User: How does this nanobody sit on its target, NrdH-redoxin from Chloroflexota?

Target: MNTENQILFYGVNWCGDCKRSKQIFSEMQVPYVWYDLDKNSRAVEFVKSVNQGMRRVPTIVFPDGSMLMEPRDEVLRAKLQEFQR

Starting nanobody: DVQLVESGGGLVQAGGSLRLSCAASGFISEFDFMYWGRQAPGKGREWVSGIFLFNGVKAYASSVKGRFTISRDNAKNTLYLQMNNLKPEDTALYYCAKKDIPRGGVEYWGQGTQVTVSS

Modelled complex:
Amino acid sequence: MNTENQILFYGVNWCGDCKRSKQIFSEMQVPYVWYDLDKNSRAVEFVKSVNQGMRRVPTIVFPDGSMLMEPRDEVLRAKLQEFQR
Amino acid sequence: DVQLVESGGGLVQAGGSLRLSCAASGFISEFDFMYWGRQAPGKGREWVSGIFLFNGVKAYASSVKGRFTISRDNAKNTLYLQMNNLKPEDTALYYCAKKDIPRGGVEYWGQGTQVTVSS
Repeated sequence: MNTENQILFYGVNWCGDCKRSKQIFSEMQVPYVWYDLDKNSRAVEFVKSVNQGMRRVPTIVFPDGSMLMEPRDEVLRAKLQEFQR
Repeated sequence: DVQLVESGGGLVQAGGSLRLSCAASGFISEFDFMYWGRQAPGKGREWVSGIFLFNGVKAYASSVKGRFTISRDNAKNTLYLQMNNLKPEDTALYYCAKKDIPRGGVEYWGQGTQVTVSS
């Protein structure tokens, strides 16, 4: 598997916002790596560190180091288009 | 205070290789993002390659993918950029940067090291 230039998607399976964001990724055919906070304590540490101690999901990390936290659909779509070129 | 010092630049013929180093001092968090950027004469800054320290995930701009490799050594405080198959369009001032992700994305930059690729 190619581990370079990946979008990292941190969330939990029961979160509605995460499900909506995943659907946008699928609709736009943009791949991502899923990090389940229920199964990965280091992922929880990361998400808390970038959200002032809070477990805000979804937290989406882009290859250039930029991030979106709990993005509205239109913001996420725009960012994904920018990332694709 | 965070300081970033680049080295390894120089003059090289097209097709050649160079290895850039970035020595970092001061506070470095495992959640930081470190990257290389470059600025050619008369052009804006271009992001080149980055690495997340917490998981080692690497990223490359399309213009350098397959030719450049970002890495860091066991010391944790030194970032490298191996540049192979260099082209005249790679000529630029190359700078190292660190983005303090936990502290709102505050960026620290080095002064840069010049890379000149002759045809």

Advisor: The structures, like every verdict on whether an edit helps, harms or leaves binding alone, are computed rather than measured. Numbering is sequential along each chain.

In the binder's CDR1, Glu30 forms a salt bridge with target Arg42 but lies near the like-charged Glu45, while Phe31 rests on the same helix. Binder Phe33, Trp47 and Phe52 gather around the target's Val61–Gly65 stretch, and binder residues 58–60 meet its N-terminal loop. From CDR3, Ile101 reaches target Val50 and Met67.

User: What happens with arginine in place of Lys58 and proline in place of Ala59, in CDR2?

Advisor: The mutant ranks worse. Lys58 originally shares a backbone hydrogen bond with target Asn5, and Ala59 fits against target Asn5 and Pro63. The mutant cannot be placed reliably. Proline may distort this backbone, but the two edits' effects are not separated.

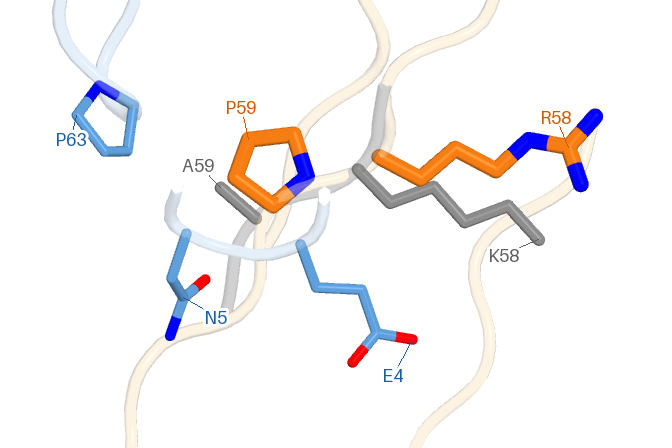
Arginine in place of Lys58 and proline in place of Ala59, with old side chains gray, new ones orange, and target Glu4, Asn5 and Pro63 blue. Here and below, any dashes link polar atoms that lie close in one sampled model; some don't hold up in repeat predictions, and the text doesn't count them.

User: And just threonine in place of Ala59?

Advisor: It ranks lower than the start, with no dependable pose. The space alanine occupies beside target Asn5 and Pro63 may be too tight for a branched side chain.

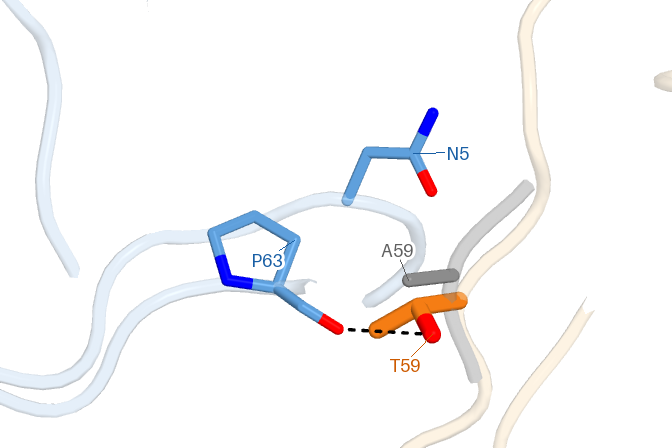
Threonine in place of Ala59, beside target Asn5 and Pro63.

User: What about alanine in place of Phe54 in CDR2?

Advisor: The calculation disfavors it. The ring lies against target Arg42 and Phe46, and without it the binder's position is uncertain. A methyl group probably covers too little of this helix.

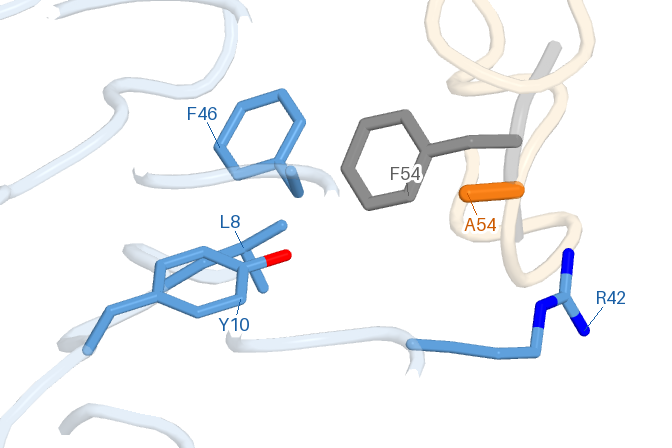
Alanine in place of Phe54, near target Arg42 and Phe46.

User: How does tyrosine in place of Phe33 in CDR1 fare?

Advisor: It ranks better and becomes the current lead. The ring still rests on target Asp64 and Gly65, and a hydrogen bond forms to the backbone of target Pro63. The added hydroxyl plausibly suits this loop's exposed backbone. Binder Lys99 also gains a hydrogen bond to the backbone of target Gly65.

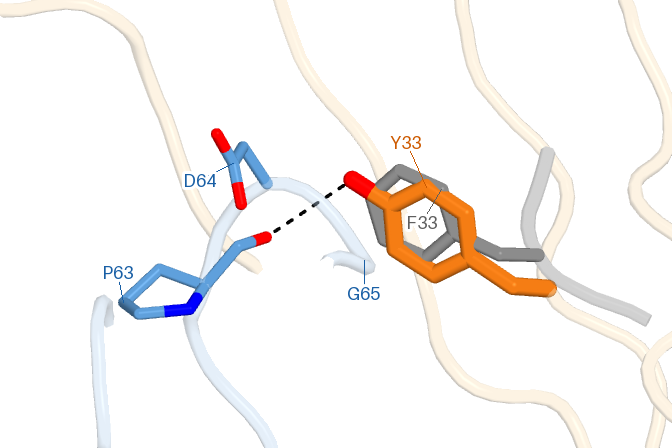
Tyrosine in place of Phe33, with target Pro63, Asp64 and Gly65.

User: What about tryptophan in place of Val57 in CDR2, with serine in place of Pro102 in CDR3?

Advisor: This mutant ranks far higher, and both edits join the current lead. Valine only grazes target Thr3 and Gln6, whereas tryptophan lies against both and reaches the hydrophobic strand residues Leu8 and Val33. Position 102 just brushes target Ser49 either way. The broad indole is the likelier contributor, although this pair cannot establish that.

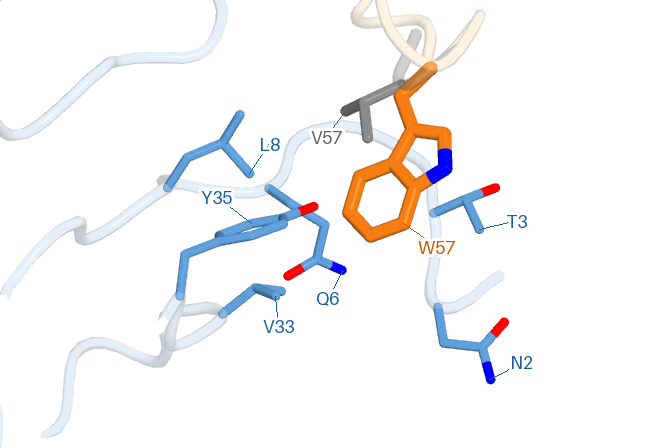
Tryptophan in place of Val57, with target Thr3, Gln6, Leu8 and Val33.

User: And tyrosine in place of Ile101 in CDR3?

Advisor: The predicted effect is positive, so the edit is carried forward. Tyrosine preserves isoleucine's contacts with target Val50 and Met67, and also meets Gly65 and hydrogen-bonds to its backbone. It appears to suit a hydrophobic patch with a polar edge.

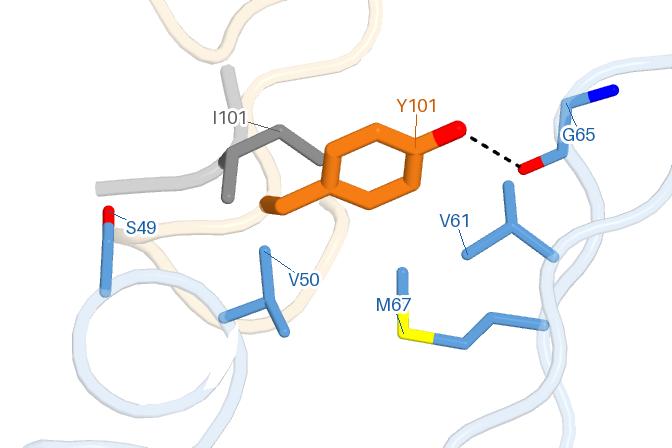
Tyrosine in place of Ile101, with target Val50, Gly65 and Met67.

User: What does histidine in place of Trp57 do?

Advisor: It is expected to reduce affinity. In the current lead, tryptophan spans target Met1, Thr3, Gln6, Leu8 and Val33, of which histidine retains only Thr3. The smaller, more polar ring seems unable to cover the patch, and Trp57 stays.

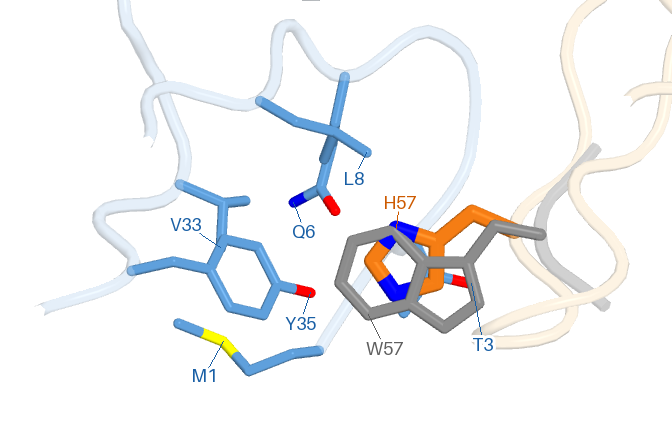
Histidine in place of Trp57, with target Met1, Thr3, Gln6, Leu8 and Val33.

User: How about glutamate in place of Tyr33?

Advisor: That ranks far worse, and no trustworthy pose emerges. The edit removes the ring lying on target Asp64 and Gly65, along with tyrosine's hydrogen bond to Pro63. Its negative charge may also be repelled by Asp64.

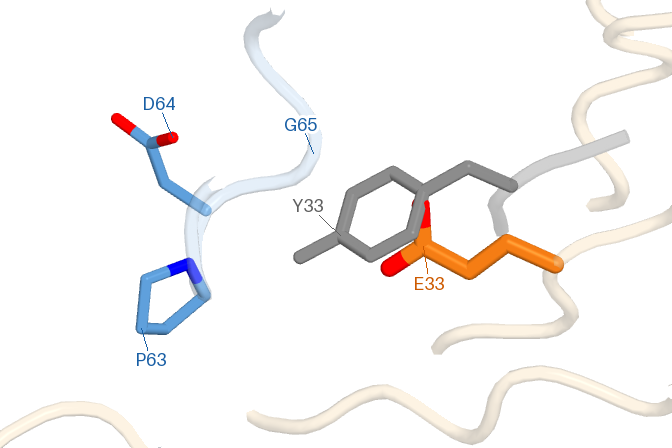
Glutamate in place of Tyr33, near target Pro63, Asp64 and Gly65.

User: And aspartate in place of Asn55 in CDR2?

Advisor: The calculation strongly disfavors it. Asparagine has only glancing contact with target Leu8 and Tyr35, while aspartate gains a hydrogen bond to Tyr35, so the contacts do not explain the result. One possibility is the cost of stripping water from a charge near hydrophobic residues.

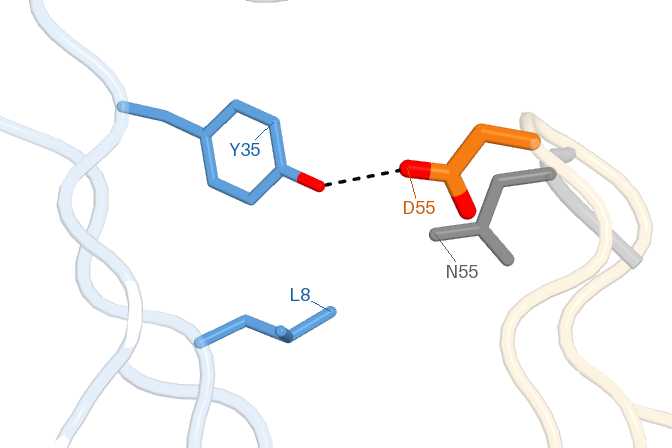
Aspartate in place of Asn55, beside target Leu8 and Tyr35.

User: What about aspartate in place of Trp57 together with isoleucine in place of Ala59?

Advisor: The mutant ranks far lower, with its placement unresolved. It gives up tryptophan's broad coverage, including target Leu8 and Val33, and adds bulk where alanine meets target Asn5 and Pro63. Either edit, or both, could be responsible.

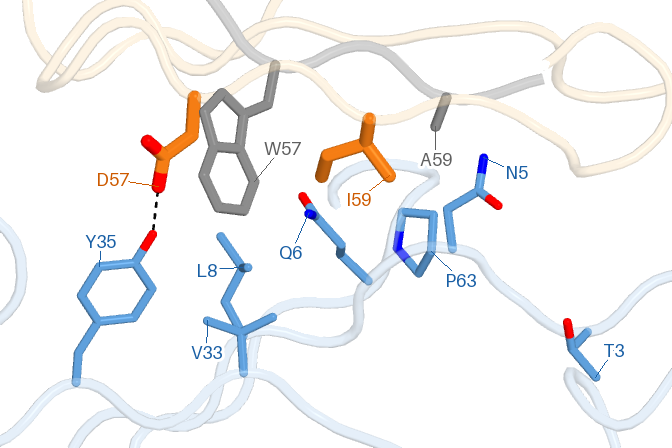
Aspartate in place of Trp57 and isoleucine in place of Ala59, with target Asn5, Leu8, Val33 and Pro63.

User: And aspartate in place of Tyr33 with tyrosine in place of Phe54?

Advisor: The predicted effect is strongly negative, and the pose is unreliable. In the current lead, Tyr33 engages the target's Pro63–Gly65 stretch and Phe54 contacts target Phe46. An acid near target Asp64 may behave as glutamate does there, but the part played by Tyr54 is unknown.

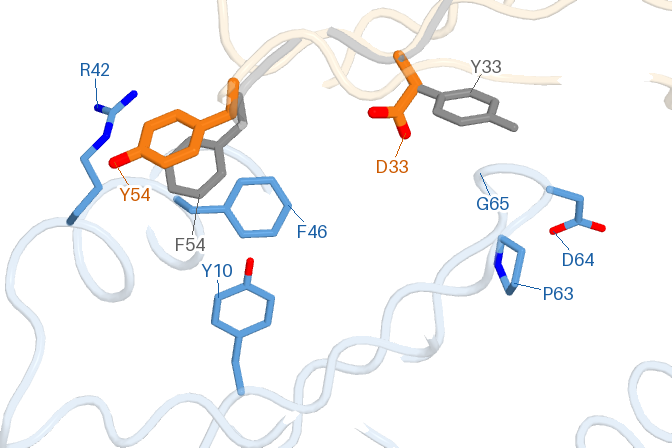
Aspartate in place of Tyr33 and tyrosine in place of Phe54, laid onto the earlier design's pose, with target Phe46, Pro63 and Asp64.

User: How does histidine in place of Phe31 in CDR1 compare?

Advisor: It ranks about the same, so the current lead stands. Histidine keeps the contacts with target Glu45, Phe46 and Ser49 and adds a hydrogen bond to Ser49. Meanwhile, binder Glu30 loses its salt bridge to target Arg42, which may offset the gain.

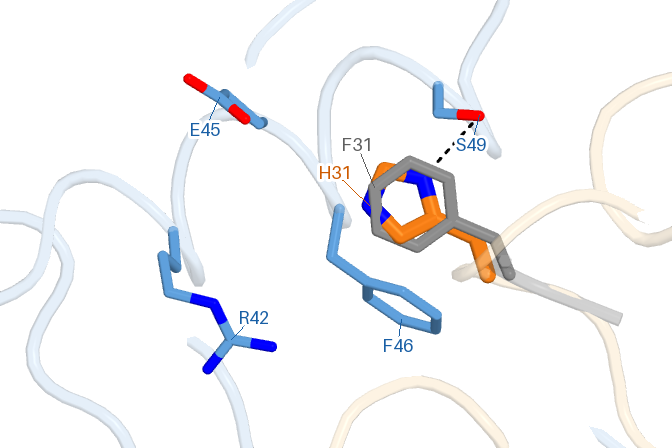
Histidine in place of Phe31, with target Arg42, Glu45, Phe46 and Ser49.

User: What about leucine in place of Ala59?

Advisor: A large drop in affinity is expected, and the mutant has no convincing pose. Leucine is nonpolar like alanine, so crowding against target Asn5 and Pro63 is the likely problem, consistent with the threonine result.

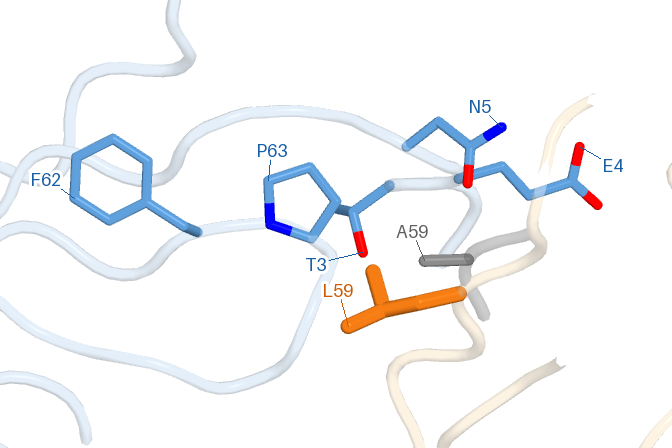
Leucine in place of Ala59, with target Glu4, Asn5, Phe62 and Pro63.

User: And leucine in place of Lys99 in CDR3?

Advisor: The predicted effect is neutral, and lysine stays. In the current lead, Lys99 only skims target Gly65 and Ser66, while leucine settles against Gly65. This suggests that neither the charge nor the extra packing matters much.

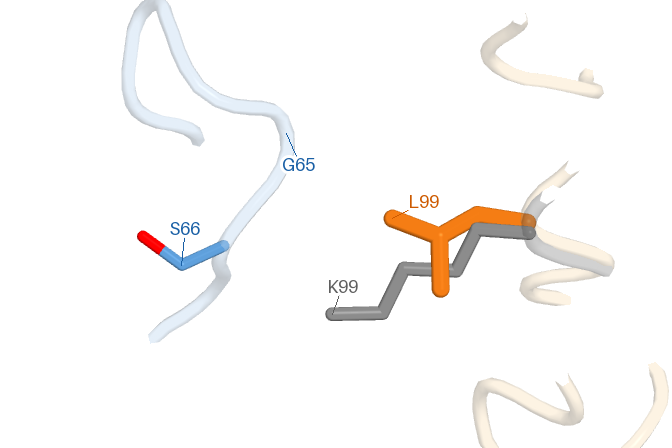
Leucine in place of Lys99, beside target Gly65 and Ser66.

User: What happens with histidine in place of Tyr33?

Advisor: It ranks lower. Histidine still lies on target Asp64 and Gly65 but lacks the hydrogen bond to the Pro63 backbone, probably because it cannot reach as far as tyrosine's hydroxyl.

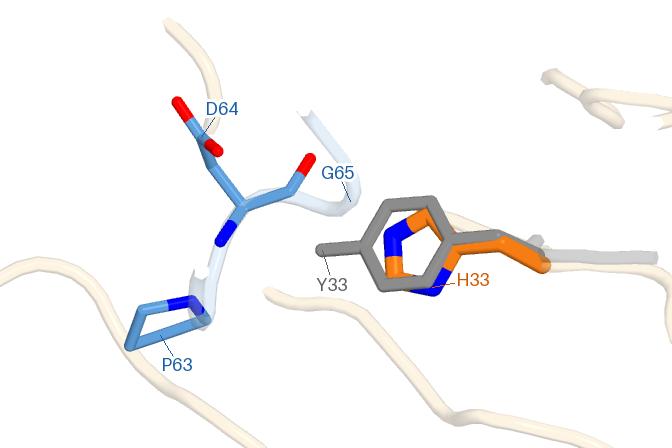
Histidine in place of Tyr33, with target Pro63, Asp64 and Gly65.

User: How about leucine in place of Phe54?

Advisor: The ranking is essentially unchanged, and the edit is not kept. Leucine gives up the contact with target Phe46 and scarcely reaches Arg42, while binder Phe52 loses contact with target Gly65. The contacts do not explain this tolerance, though leucine may supply hydrophobic bulk that alanine lacks.

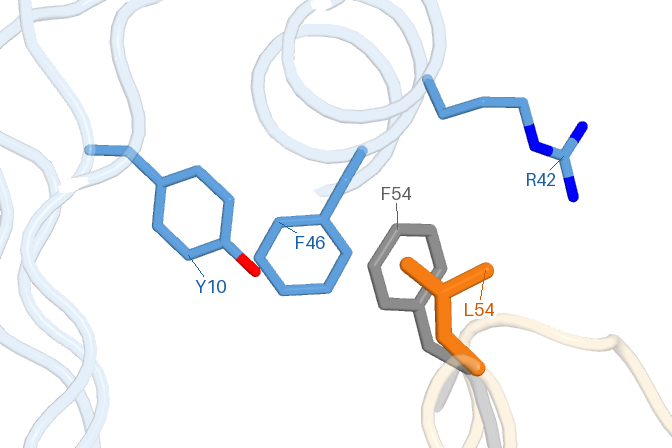
Leucine in place of Phe54, with target Tyr10, Arg42 and Phe46.

User: And tyrosine in place of Phe31?

Advisor: The calculation has no clear preference, so Phe31 stays. Tyrosine keeps the contacts with target Phe46 and Ser49 but not Glu45, and binder Glu30 no longer sits near that acid. Lost packing and eased repulsion may balance out.

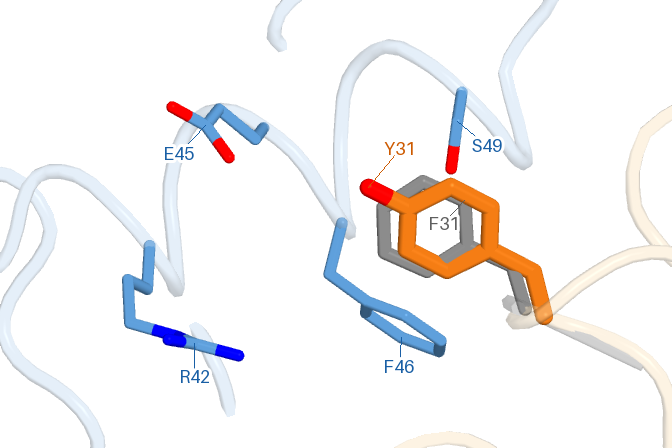
Tyrosine in place of Phe31, with target Arg42, Glu45, Phe46 and Ser49.

User: Which design ranks best overall?

Advisor: The one carrying Tyr33, Trp57, Tyr101 and Ser102. It ranks far better than the start, and its interface is predicted with confidence.

Its sequence: DVQLVESGGGLVQAGGSLRLSCAASGFISEFDYMYWGRQAPGKGREWVSGIFLFNGWKAYASSVKGRFTISRDNAKNTLYLQMNNLKPEDTALYYCAKKDYSRGGVEYWGQGTQVTVSS

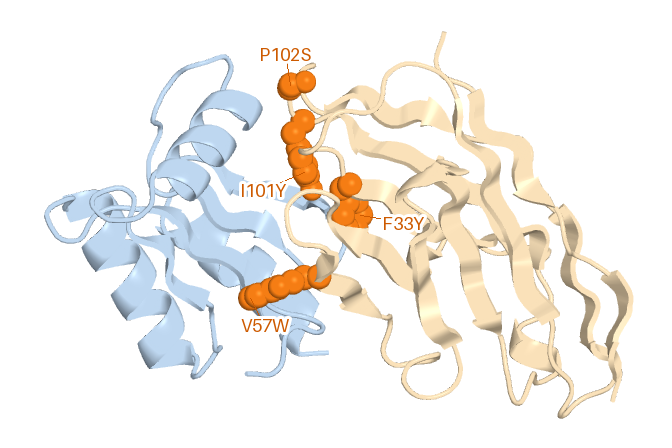
The whole final complex, with the target pale blue, the binder pale orange and side chains that differ from the start as orange spheres.

User: What does this target want from a binder?

Advisor: The predictions favor aromatic coverage combined with hydrogen bonds to the target's backbone. That means tryptophan at binder position 57, over target Leu8 and Val33, and tyrosines at 33 and 101, reaching the backbone of target Pro63 and Gly65 respectively. They also favor a small alanine at 59, between the binder residues that hydrogen-bond to target Asn5. Binder Trp47 and Phe52 add packing, though no mutant tests them.

There is more freedom elsewhere on the binder: position 54 accepts phenylalanine or leucine, 31 accepts phenylalanine, histidine or tyrosine, and 99 accepts lysine or leucine. The predictions argue against acids at 33 or 55, histidine at 33 or 57, trimming 54 to alanine, and added bulk at 59.